The target is a helix-turn-helix transcriptional regulator from Hyphobacterium.

Target sequence: MAQIIRSTEDLGAALRQARRKAGLTQMQVADALGFSHQWISEIESGKPNARIGAILEVAAALNLTLKASSVE

Starting binder, a nanobody numbered sequentially along its chain: QVQLQESGGGLVQAGGSLRLSCKASGIISSFDIVTWYRQAPGKERELVALIAREDRTATVDSVKGRFTISRDNVQNTVYLEMNNLKPEDTAVYYCNARRLRTLTQYWGQGTQVTVSS

Co-folded model of the target and the binder:
């Protein structure tokens, strides 16, 4: 089921859900992608001002696809 | 376009070992993440291990210590070394490769691994 993402909190929740579904810890994702454990925790909690490229790298590792659509 | 082909599957006794290969028709190092998934009959496809930039890896707890993912850029191949195999490891194993820049991904056709007791 596709999730509607309207905030960094929504995005963080989607990343957390994808990570838990994959069976990986925050530490494992951080280590594999070269981020700190603290940074992974922060983005899952809705950190504002994170680099979009880093977010997309995490999403890709967790098999989470982000799609944009124009809806009303 | 890029094609991925898995090989190395087969029938093996519990406790045995197999090495799966995922060979790319293009340059394997051009992908940001290469992941092995597996799918047992009637179950959802699940992540097993991934390899990212600088050969950084992650492996799920159920296979930690038994499975190792690695990459050989000369052979354009990613490997999954599977040791101490258990009947629970029986599944079709799929290779997936992703590029961040274009959000593109490619899947292989899968290779069957069957572990008998």
């Amino acid at each position: 089921m596709a999730q509607i993402i309207r905030s960094t909190e929504d995005l963080g929740a989607a990343l957390r859900q994808a990570r838990r579904k994959a069976g990986l810890t925050q530490m494992q994702v951080a280590d594999a992608l070269g981020f700190s454990h603290q940074w992974i925790s922060e983005i899952e909690s809705g950190k504002p001002n994170a680099r979009i490229g880093a977010i997309l790298e995490v999403a890709a590792a967790l098999n989470l696809t982000l799609k944009a659509s124009s809806v009303e | 376009q890029v094609q991925l082909q898995e090989s190395g599957g087969g029938l093996v006794q519990a406790g045995g070992s197999l090495r799966l290969s995922c060979k790319a028709s293009g340059i394997i190092s051009s992908f940001d993440i290469v992941t092995w998934y597996r799918q047992a009959p009637g179950k959802e496809r699940e992540l097993v291990a991934l390899i990212a930039r600088e050969d950084r890896t992650a492996t799920v707890d159920s296979v930690k210590g038994r499975f190792t993912i690695s990459r050989d850029n000369v052979q354009n191949t990613v490997y999954l070394e599977m040791n101490n195999l258990k009947p629970e490891d029986t599944a079709v194993y799929y290779c997936n490769a992703r590029r961040l820049r274009t959000l593109t991904q490619y899947w292989g056709q899968g290779t069957q691994v069957t572990v008998s007791s």

Every structure and outcome described here is a computed prediction, and none has been measured.

## Mutant 1

Q: What does R98T, in the binder's CDR3, do to the starting design?

A: It is predicted to stabilize the complex, and the mutant becomes the incumbent, the design on which further substitutions are made. Arg98 lies against target Ala60 and Asn63 and hydrogen-bonds to both, whereas the short threonine only grazes Ala60. Binder Leu103, however, gains a hydrophobic contact with target Leu56, which may outweigh those losses.

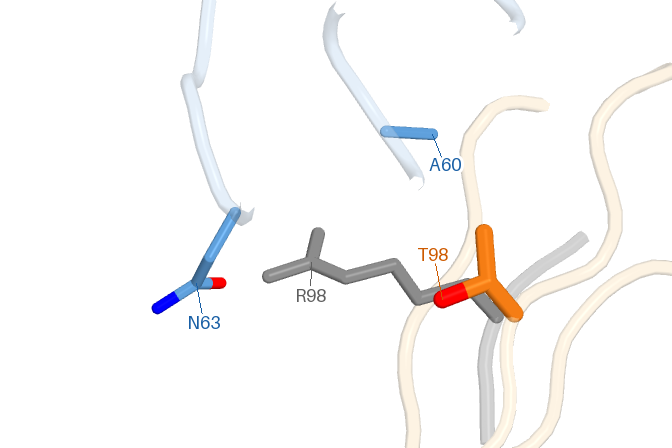
R98T beside target Ala60 and Asn63, with the old side chain in gray, the new one in orange and target residues in blue. Only one of the repeated predictions is pictured each time, with dashes for its possible hydrogen bonds; the text counts only contacts that most of the models share.

## Mutant 2

Q: How does I33W/T57F/L100E, with one substitution in each CDR, compare with the incumbent?

A: It underperforms in silico and is dropped. In the incumbent, Ile33 rests on target Ala60 and Ala61, Thr57 brushes target Ala32, and Leu100 lies against target Glu57. The mutant cannot be placed reliably. Tryptophan may crowd the alanines, or glutamate may repel Glu57, but the effects cannot be separated.

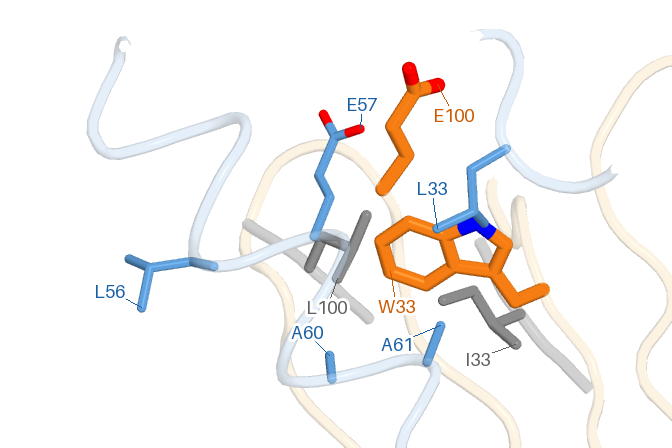
I33W and L100E with target Leu33, Leu56, Glu57, Ala60 and Ala61.

## Mutant 3

Q: What comes of I33N/R56K/T98Y, which also spans all three CDRs?

A: The mutant is far less likely to bind, by the model, so the incumbent stays. No dependable pose emerges. Asparagine puts a polar group where Ile33 covers target Ala60 and Ala61, lysine may not reproduce the hydrogen bond from Arg56 to the backbone of target Asp31, and tyrosine adds bulk near Ala60. Any of these could contribute.

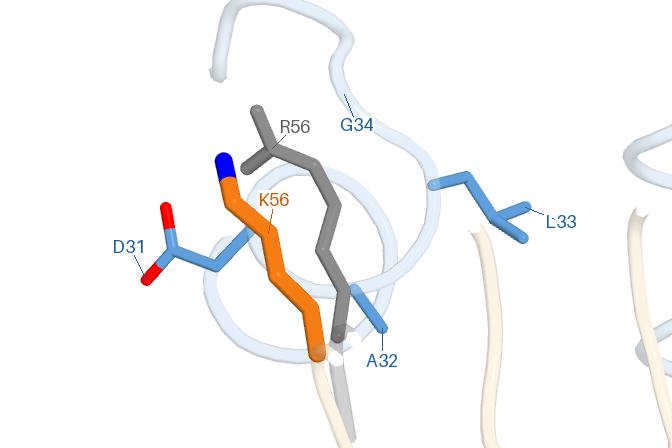
R56K beside target Asp31, Ala32, Leu33 and Gly34.

## Mutant 4

Q: What happens when A52L enlarges a small side chain in CDR2?

A: The predicted effect is strongly negative, and alanine is kept. Binder Ala52 makes only glancing contact with target Ala32 and Leu33, and with leucine the model finds no convincing arrangement of the complex. The light contact probably marks a tight space with little room to fill.

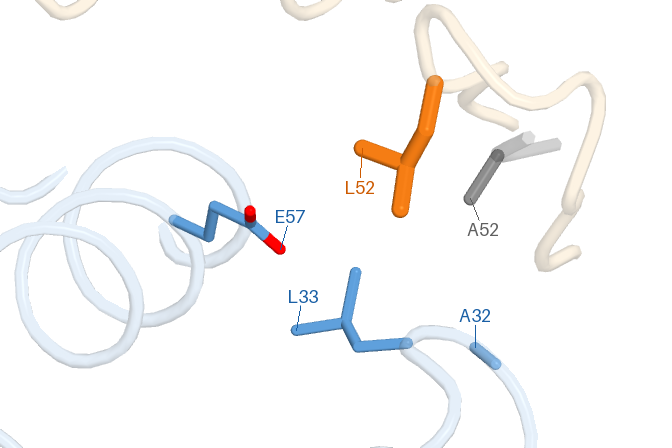
A52L near target Ala32, Leu33 and Glu57.

## Mutant 5

Q: How does the binder fare with R56Q/L103Q/Q105G, in CDR2 and CDR3?

A: The combination is computed to be highly unfavorable and is discarded. It replaces Arg56, which holds target Asp31, Ala32 and Gly34, and puts a polar side chain where Leu103 meets target Leu56. Gln105 only skims target Ala60 and Asn63, though glycine could loosen the loop. Without a trustworthy pose, the cause remains open.

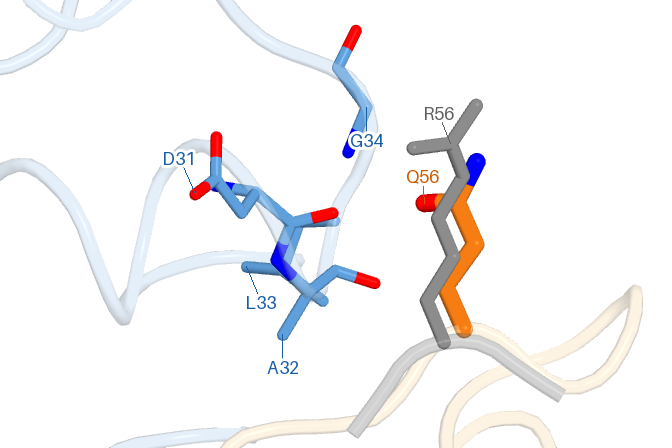
R56Q with target residues Asp31 through Gly34.

## Mutant 6

Q: What does an aromatic ring at the end of CDR2, from T59Y, do?

A: The predicted effect is about neutral, and the incumbent keeps Thr59. Threonine and tyrosine both hydrogen-bond to target Gln28 through the binder's backbone, which probably explains why exchanging the side chain matters so little.

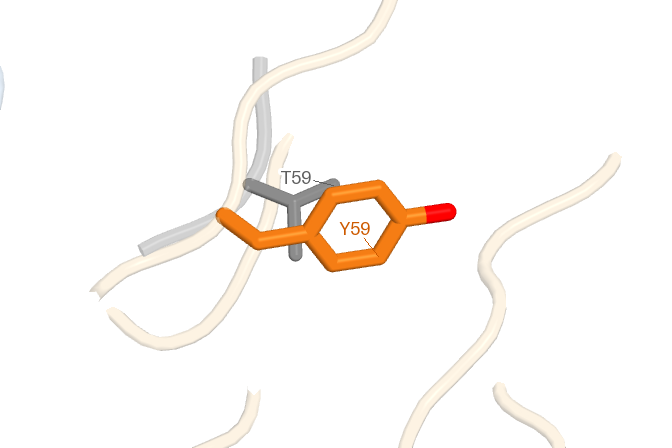
T59Y, with no target residue near enough to be drawn.

## Mutant 7

Q: Where does R56Y/L100W/L103V, in CDR2 and CDR3, leave the design?

A: It is predicted to destabilize the complex greatly and is not retained. Tyrosine lacks the guanidinium group with which arginine can reach the backbone of target Asp31. Tryptophan adds bulk beside target Glu57, and valine shortens the side chain that meets target Leu56. The mutant's placement is too uncertain to show which matters most.

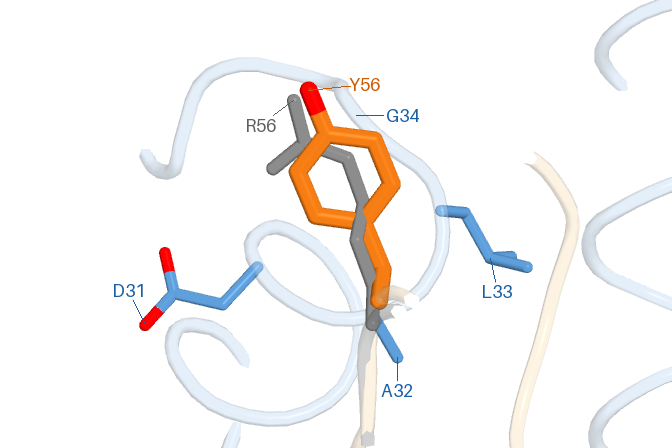
R56Y next to target Asp31, Ala32, Leu33 and Gly34.

## Mutant 8

Q: What if T98K returns a positive charge to this CDR3 position?

A: The mutant performs about the same in silico, so Thr98 stays. Lysine sits more fully on target Ala60 and hydrogen-bonds to target Asn63, and binder Leu100 also reaches Ala60. Meanwhile the binder's framework Tyr37 loses its contact with Asn63, perhaps offsetting the gains. Charge alone therefore seems unlikely to explain why threonine outperforms the original arginine.

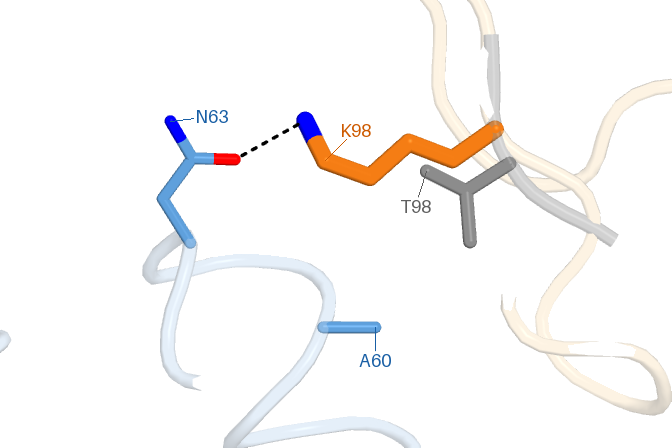
T98K beside target Ala60 and Asn63.

## Mutant 9

Q: What is the result of S30E/T98W/L103M, in CDR1 and CDR3?

A: This mutant is more likely to bind, by the model, and becomes the incumbent with all three substitutions. Trp98 lies against target Ala60 and hydrogen-bonds to its backbone, where threonine hardly makes contact. Met103 takes over leucine's contact with target Leu56, and binder position 30 has no consistent partner before or after. Tryptophan, with its broad ring and NH donor, is a plausible contributor, but it is not tested alone.

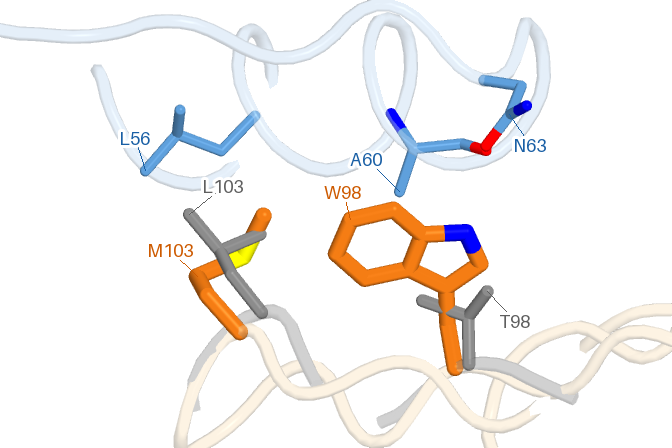
T98W and L103M with target Leu56, Ala60 and Asn63.

## Mutant 10

Q: How does the model respond when T57I makes CDR2 more hydrophobic?

A: The substitution is computed to be roughly neutral and is not carried forward. Isoleucine, like threonine, only brushes target Ala32, so its extra hydrophobic surface presumably finds little to cover.

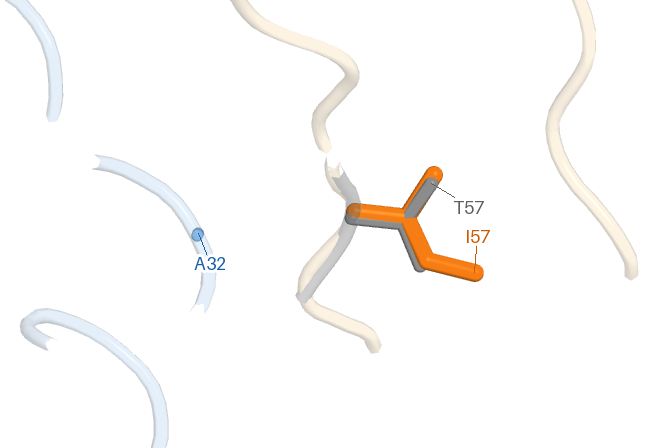
T57I near target Ala32.

## Mutant 11

Q: What follows from L50K, at the start of CDR2?

A: The mutant underperforms by a wide margin in silico, and Leu50 remains. The leucine lightly touches target Leu24, Ala32 and Ala61, all nonpolar, while the lysine mutant has no reliable pose. A likely reason is the cost of burying a charge among side chains that cannot compensate for it.

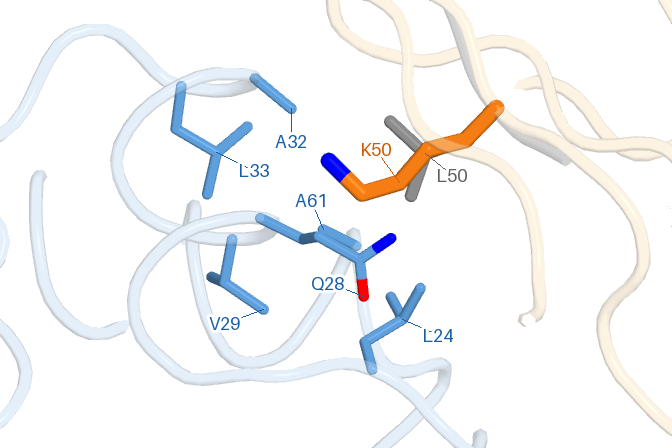
L50K laid onto the earlier design's pose, among target Leu24, Gln28, Val29, Ala32, Leu33 and Ala61.

## Mutant 12

Q: What does R56L, in CDR2, do on its own?

A: It is predicted to destabilize the complex, so arginine is kept. Leucine still meets target Ala32 but loses both the hydrogen bond to the backbone of target Asp31 and the contact with target Gly34. Backbone carbonyls are often exposed where a helix ends, as one does here, and arginine's reach and hydrogen-bond donors appear to suit that spot.

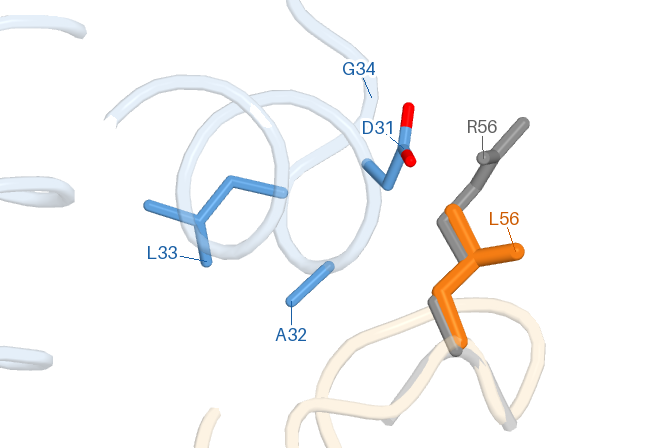
R56L against target Asp31, Ala32, Leu33 and Gly34.

## Mutant 13

Q: How does L100R, which adds a positive charge to CDR3, turn out?

A: It is computed to be very unfavorable, and the incumbent stands. Arg100 forms a salt bridge with target Glu57, which leucine simply lies against, but contacts shift elsewhere. Binder Ile33 trades target Ala60 for target Leu33, and binder Trp98 and Met103 pick up target Glu57 and Gly53, respectively. Trp98 loses its hydrogen bond to Ala60, and binder Arg56 leaves target Gly34. The rearrangement seems to cost more than the salt bridge returns.

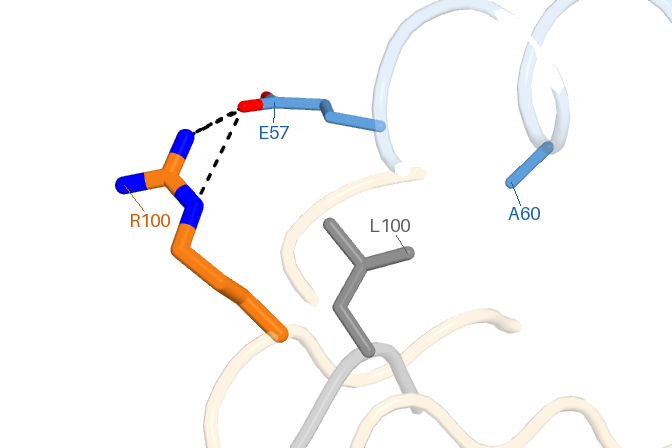
L100R with target Glu57 and Ala60.

## Mutant 14

Q: What is the effect of Q105Y, near the end of CDR3?

A: The predicted effect is positive, making this mutant the incumbent. Gln105 only skims target Asn63 and Thr65, whereas tyrosine settles against Thr65. Binder Trp98 also gains a hydrogen bond to Asn63 and a contact with Thr65. The ring may help both by covering this target loop and by positioning the tryptophan.

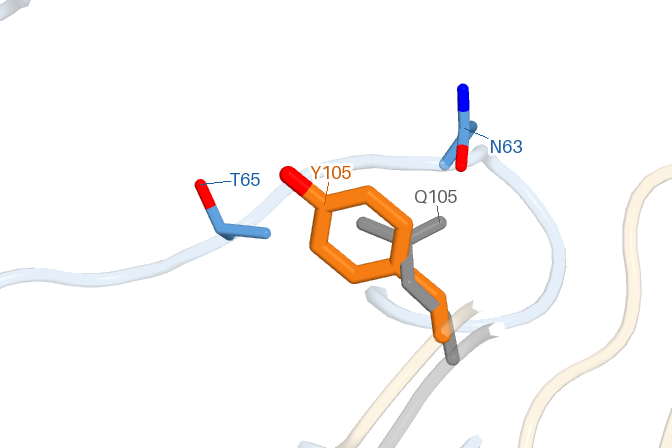
Q105Y beside target Asn63 and Thr65.

## Mutant 15

Q: How does A52V/W98Q/L100F, in CDR2 and CDR3, compare?

A: By the model it is much less likely to bind, and it is set aside. Val52 presses more closely on target Ala32 and Leu33, and Phe100 adds target Leu33 and Ala60 to the Glu57 contact. Gln98 keeps the hydrogen bond to Ala60 but gives up target Asn63 and Thr65. Binder Ile33 also loses Ala60, and binder Tyr105 loses Thr65. The added helix contacts may come at the expense of the target loop, though no single substitution can be blamed.

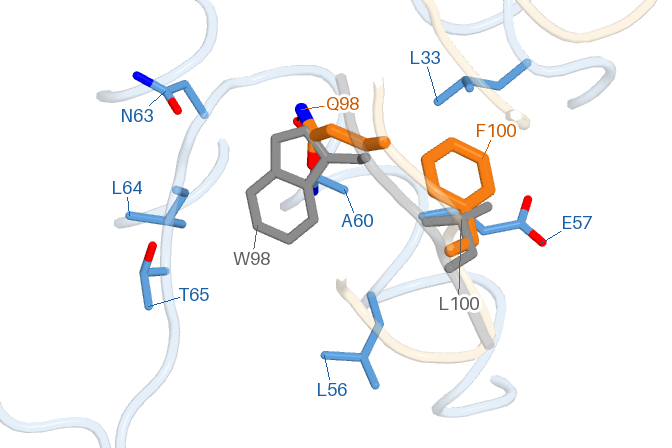
W98Q and L100F with target Leu33, Leu56, Glu57, Ala60 and Asn63 through Thr65.

## Mutant 16

Q: What about T59L/W98L/L100F, in the same two loops?

A: The predicted effect is negative, leaving the incumbent in place. Leu59 preserves the backbone hydrogen bond to target Gln28, and Phe100 stays on target Glu57. Leu98 touches target Ala60 but has neither of tryptophan's hydrogen bonds. Among other shifts, binder Arg53 loses its salt bridge to Glu57 and binder Arg56 leaves target Gly34. Gains such as a hydrogen bond from binder Tyr105 to the Ala60 backbone apparently do not make up the difference.

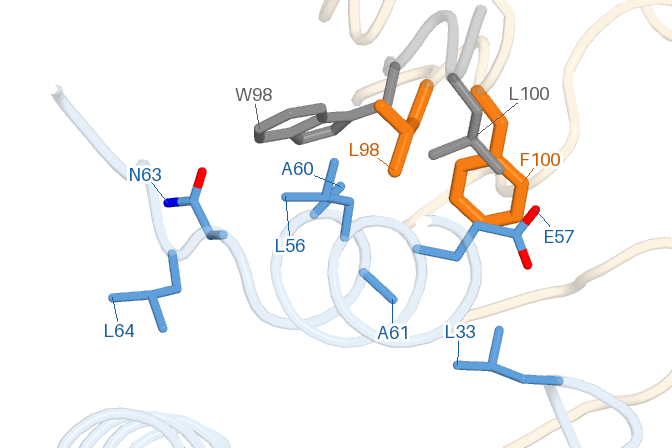
W98L and L100F among target residues including Glu57, Ala60, Ala61 and Asn63.

## Mutant 17

Q: What happens when Y105L exchanges a CDR3 ring for a branched aliphatic side chain?

A: The mutant underperforms in silico, so Tyr105 stays. Leucine loses the contact with target Thr65 and only grazes target Asn63, while binder Trp98 no longer touches or hydrogen-bonds to Asn63. Since glutamine also falls short here, tyrosine's shape or hydroxyl probably supplies something that neither smaller side chain can.

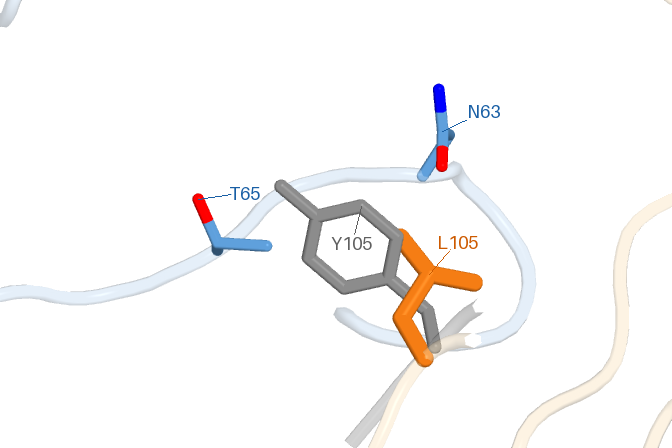
Y105L beside target Asn63 and Thr65.

## Mutant 18

Q: How does the design fare with L100Y, in the middle of CDR3?

A: The substitution is predicted to destabilize the complex severely and is rejected. Tyr100 meets target Gly53 instead of Glu57. Binder Trp98 picks up target Leu56 and Glu57 but loses its hydrogen bonds to target Ala60 and Asn63, and binder Tyr105 gains a contact with Ala60. As with arginine, a larger residue here seems to disturb the seating of Trp98.

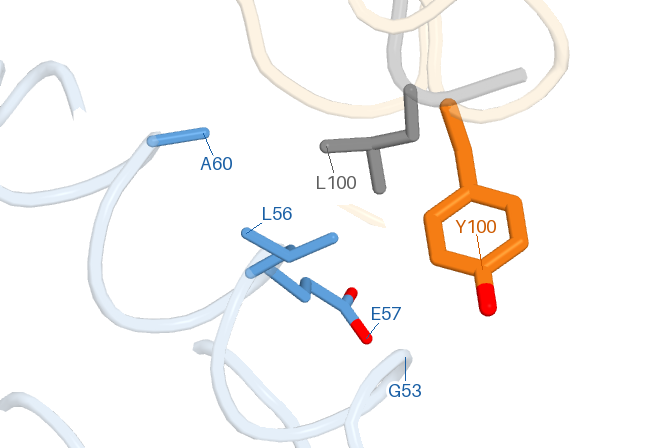
L100Y with target Gly53, Leu56, Glu57 and Ala60.

## The resulting design

The best design overall is mutant 14, which carries S30E/R98W/L103M/Q105Y relative to the start. It far outperforms the starting nanobody in silico, and its interface is predicted with confidence.

Final sequence: QVQLQESGGGLVQAGGSLRLSCKASGIISEFDIVTWYRQAPGKERELVALIAREDRTATVDSVKGRFTISRDNVQNTVYLEMNNLKPEDTAVYYCNAWRLRTMTYYWGQGTQVTVSS

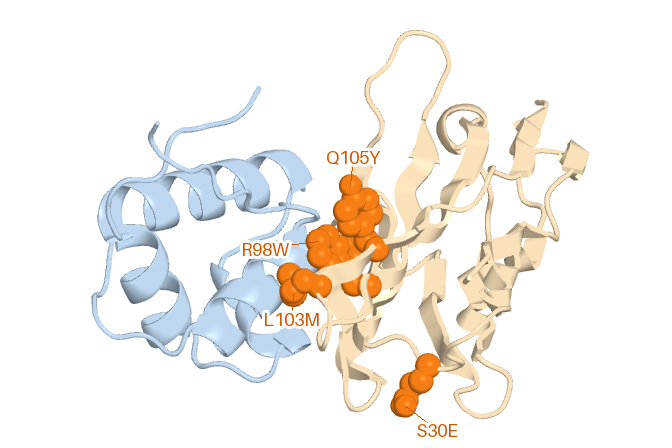
The whole final complex, with the target in pale blue, the binder in pale orange and the side chains that differ from the start as orange spheres.

## What this target wants from a binder

The predictions favor a CDR3 that covers the target helix around Leu56 to Ala60 and continues onto the loop at Asn63 and Thr65. Binder Trp98 offers a broad surface and hydrogen bonds to Ala60 and Asn63, apparently supported by the ring of Tyr105. Medium-sized hydrophobic side chains suit the helix: leucine at binder position 100, and methionine or leucine at 103.

In CDR2, the predictions favor a long hydrogen-bond donor, Arg56, at the backbone of target Asp31, along with a small Ala52 and a nonpolar Leu50. The modelled interface also retains the salt bridge from binder Arg53 to target Glu57, binder Ile33 on target Ala60 and Ala61, and the binder's framework Leu47 on target Ala22 and Leu24. Binder positions 57 and 59 tolerate the single substitutions tried, without gain.

The changes to avoid, by the model, are a charge at binder position 50, bulk at 52, loss of the arginine at 56, and larger side chains at 100. Lightly contacting positions are not always free to vary, and a new contact, even a salt bridge, can accompany a large predicted loss when the surrounding interface shifts.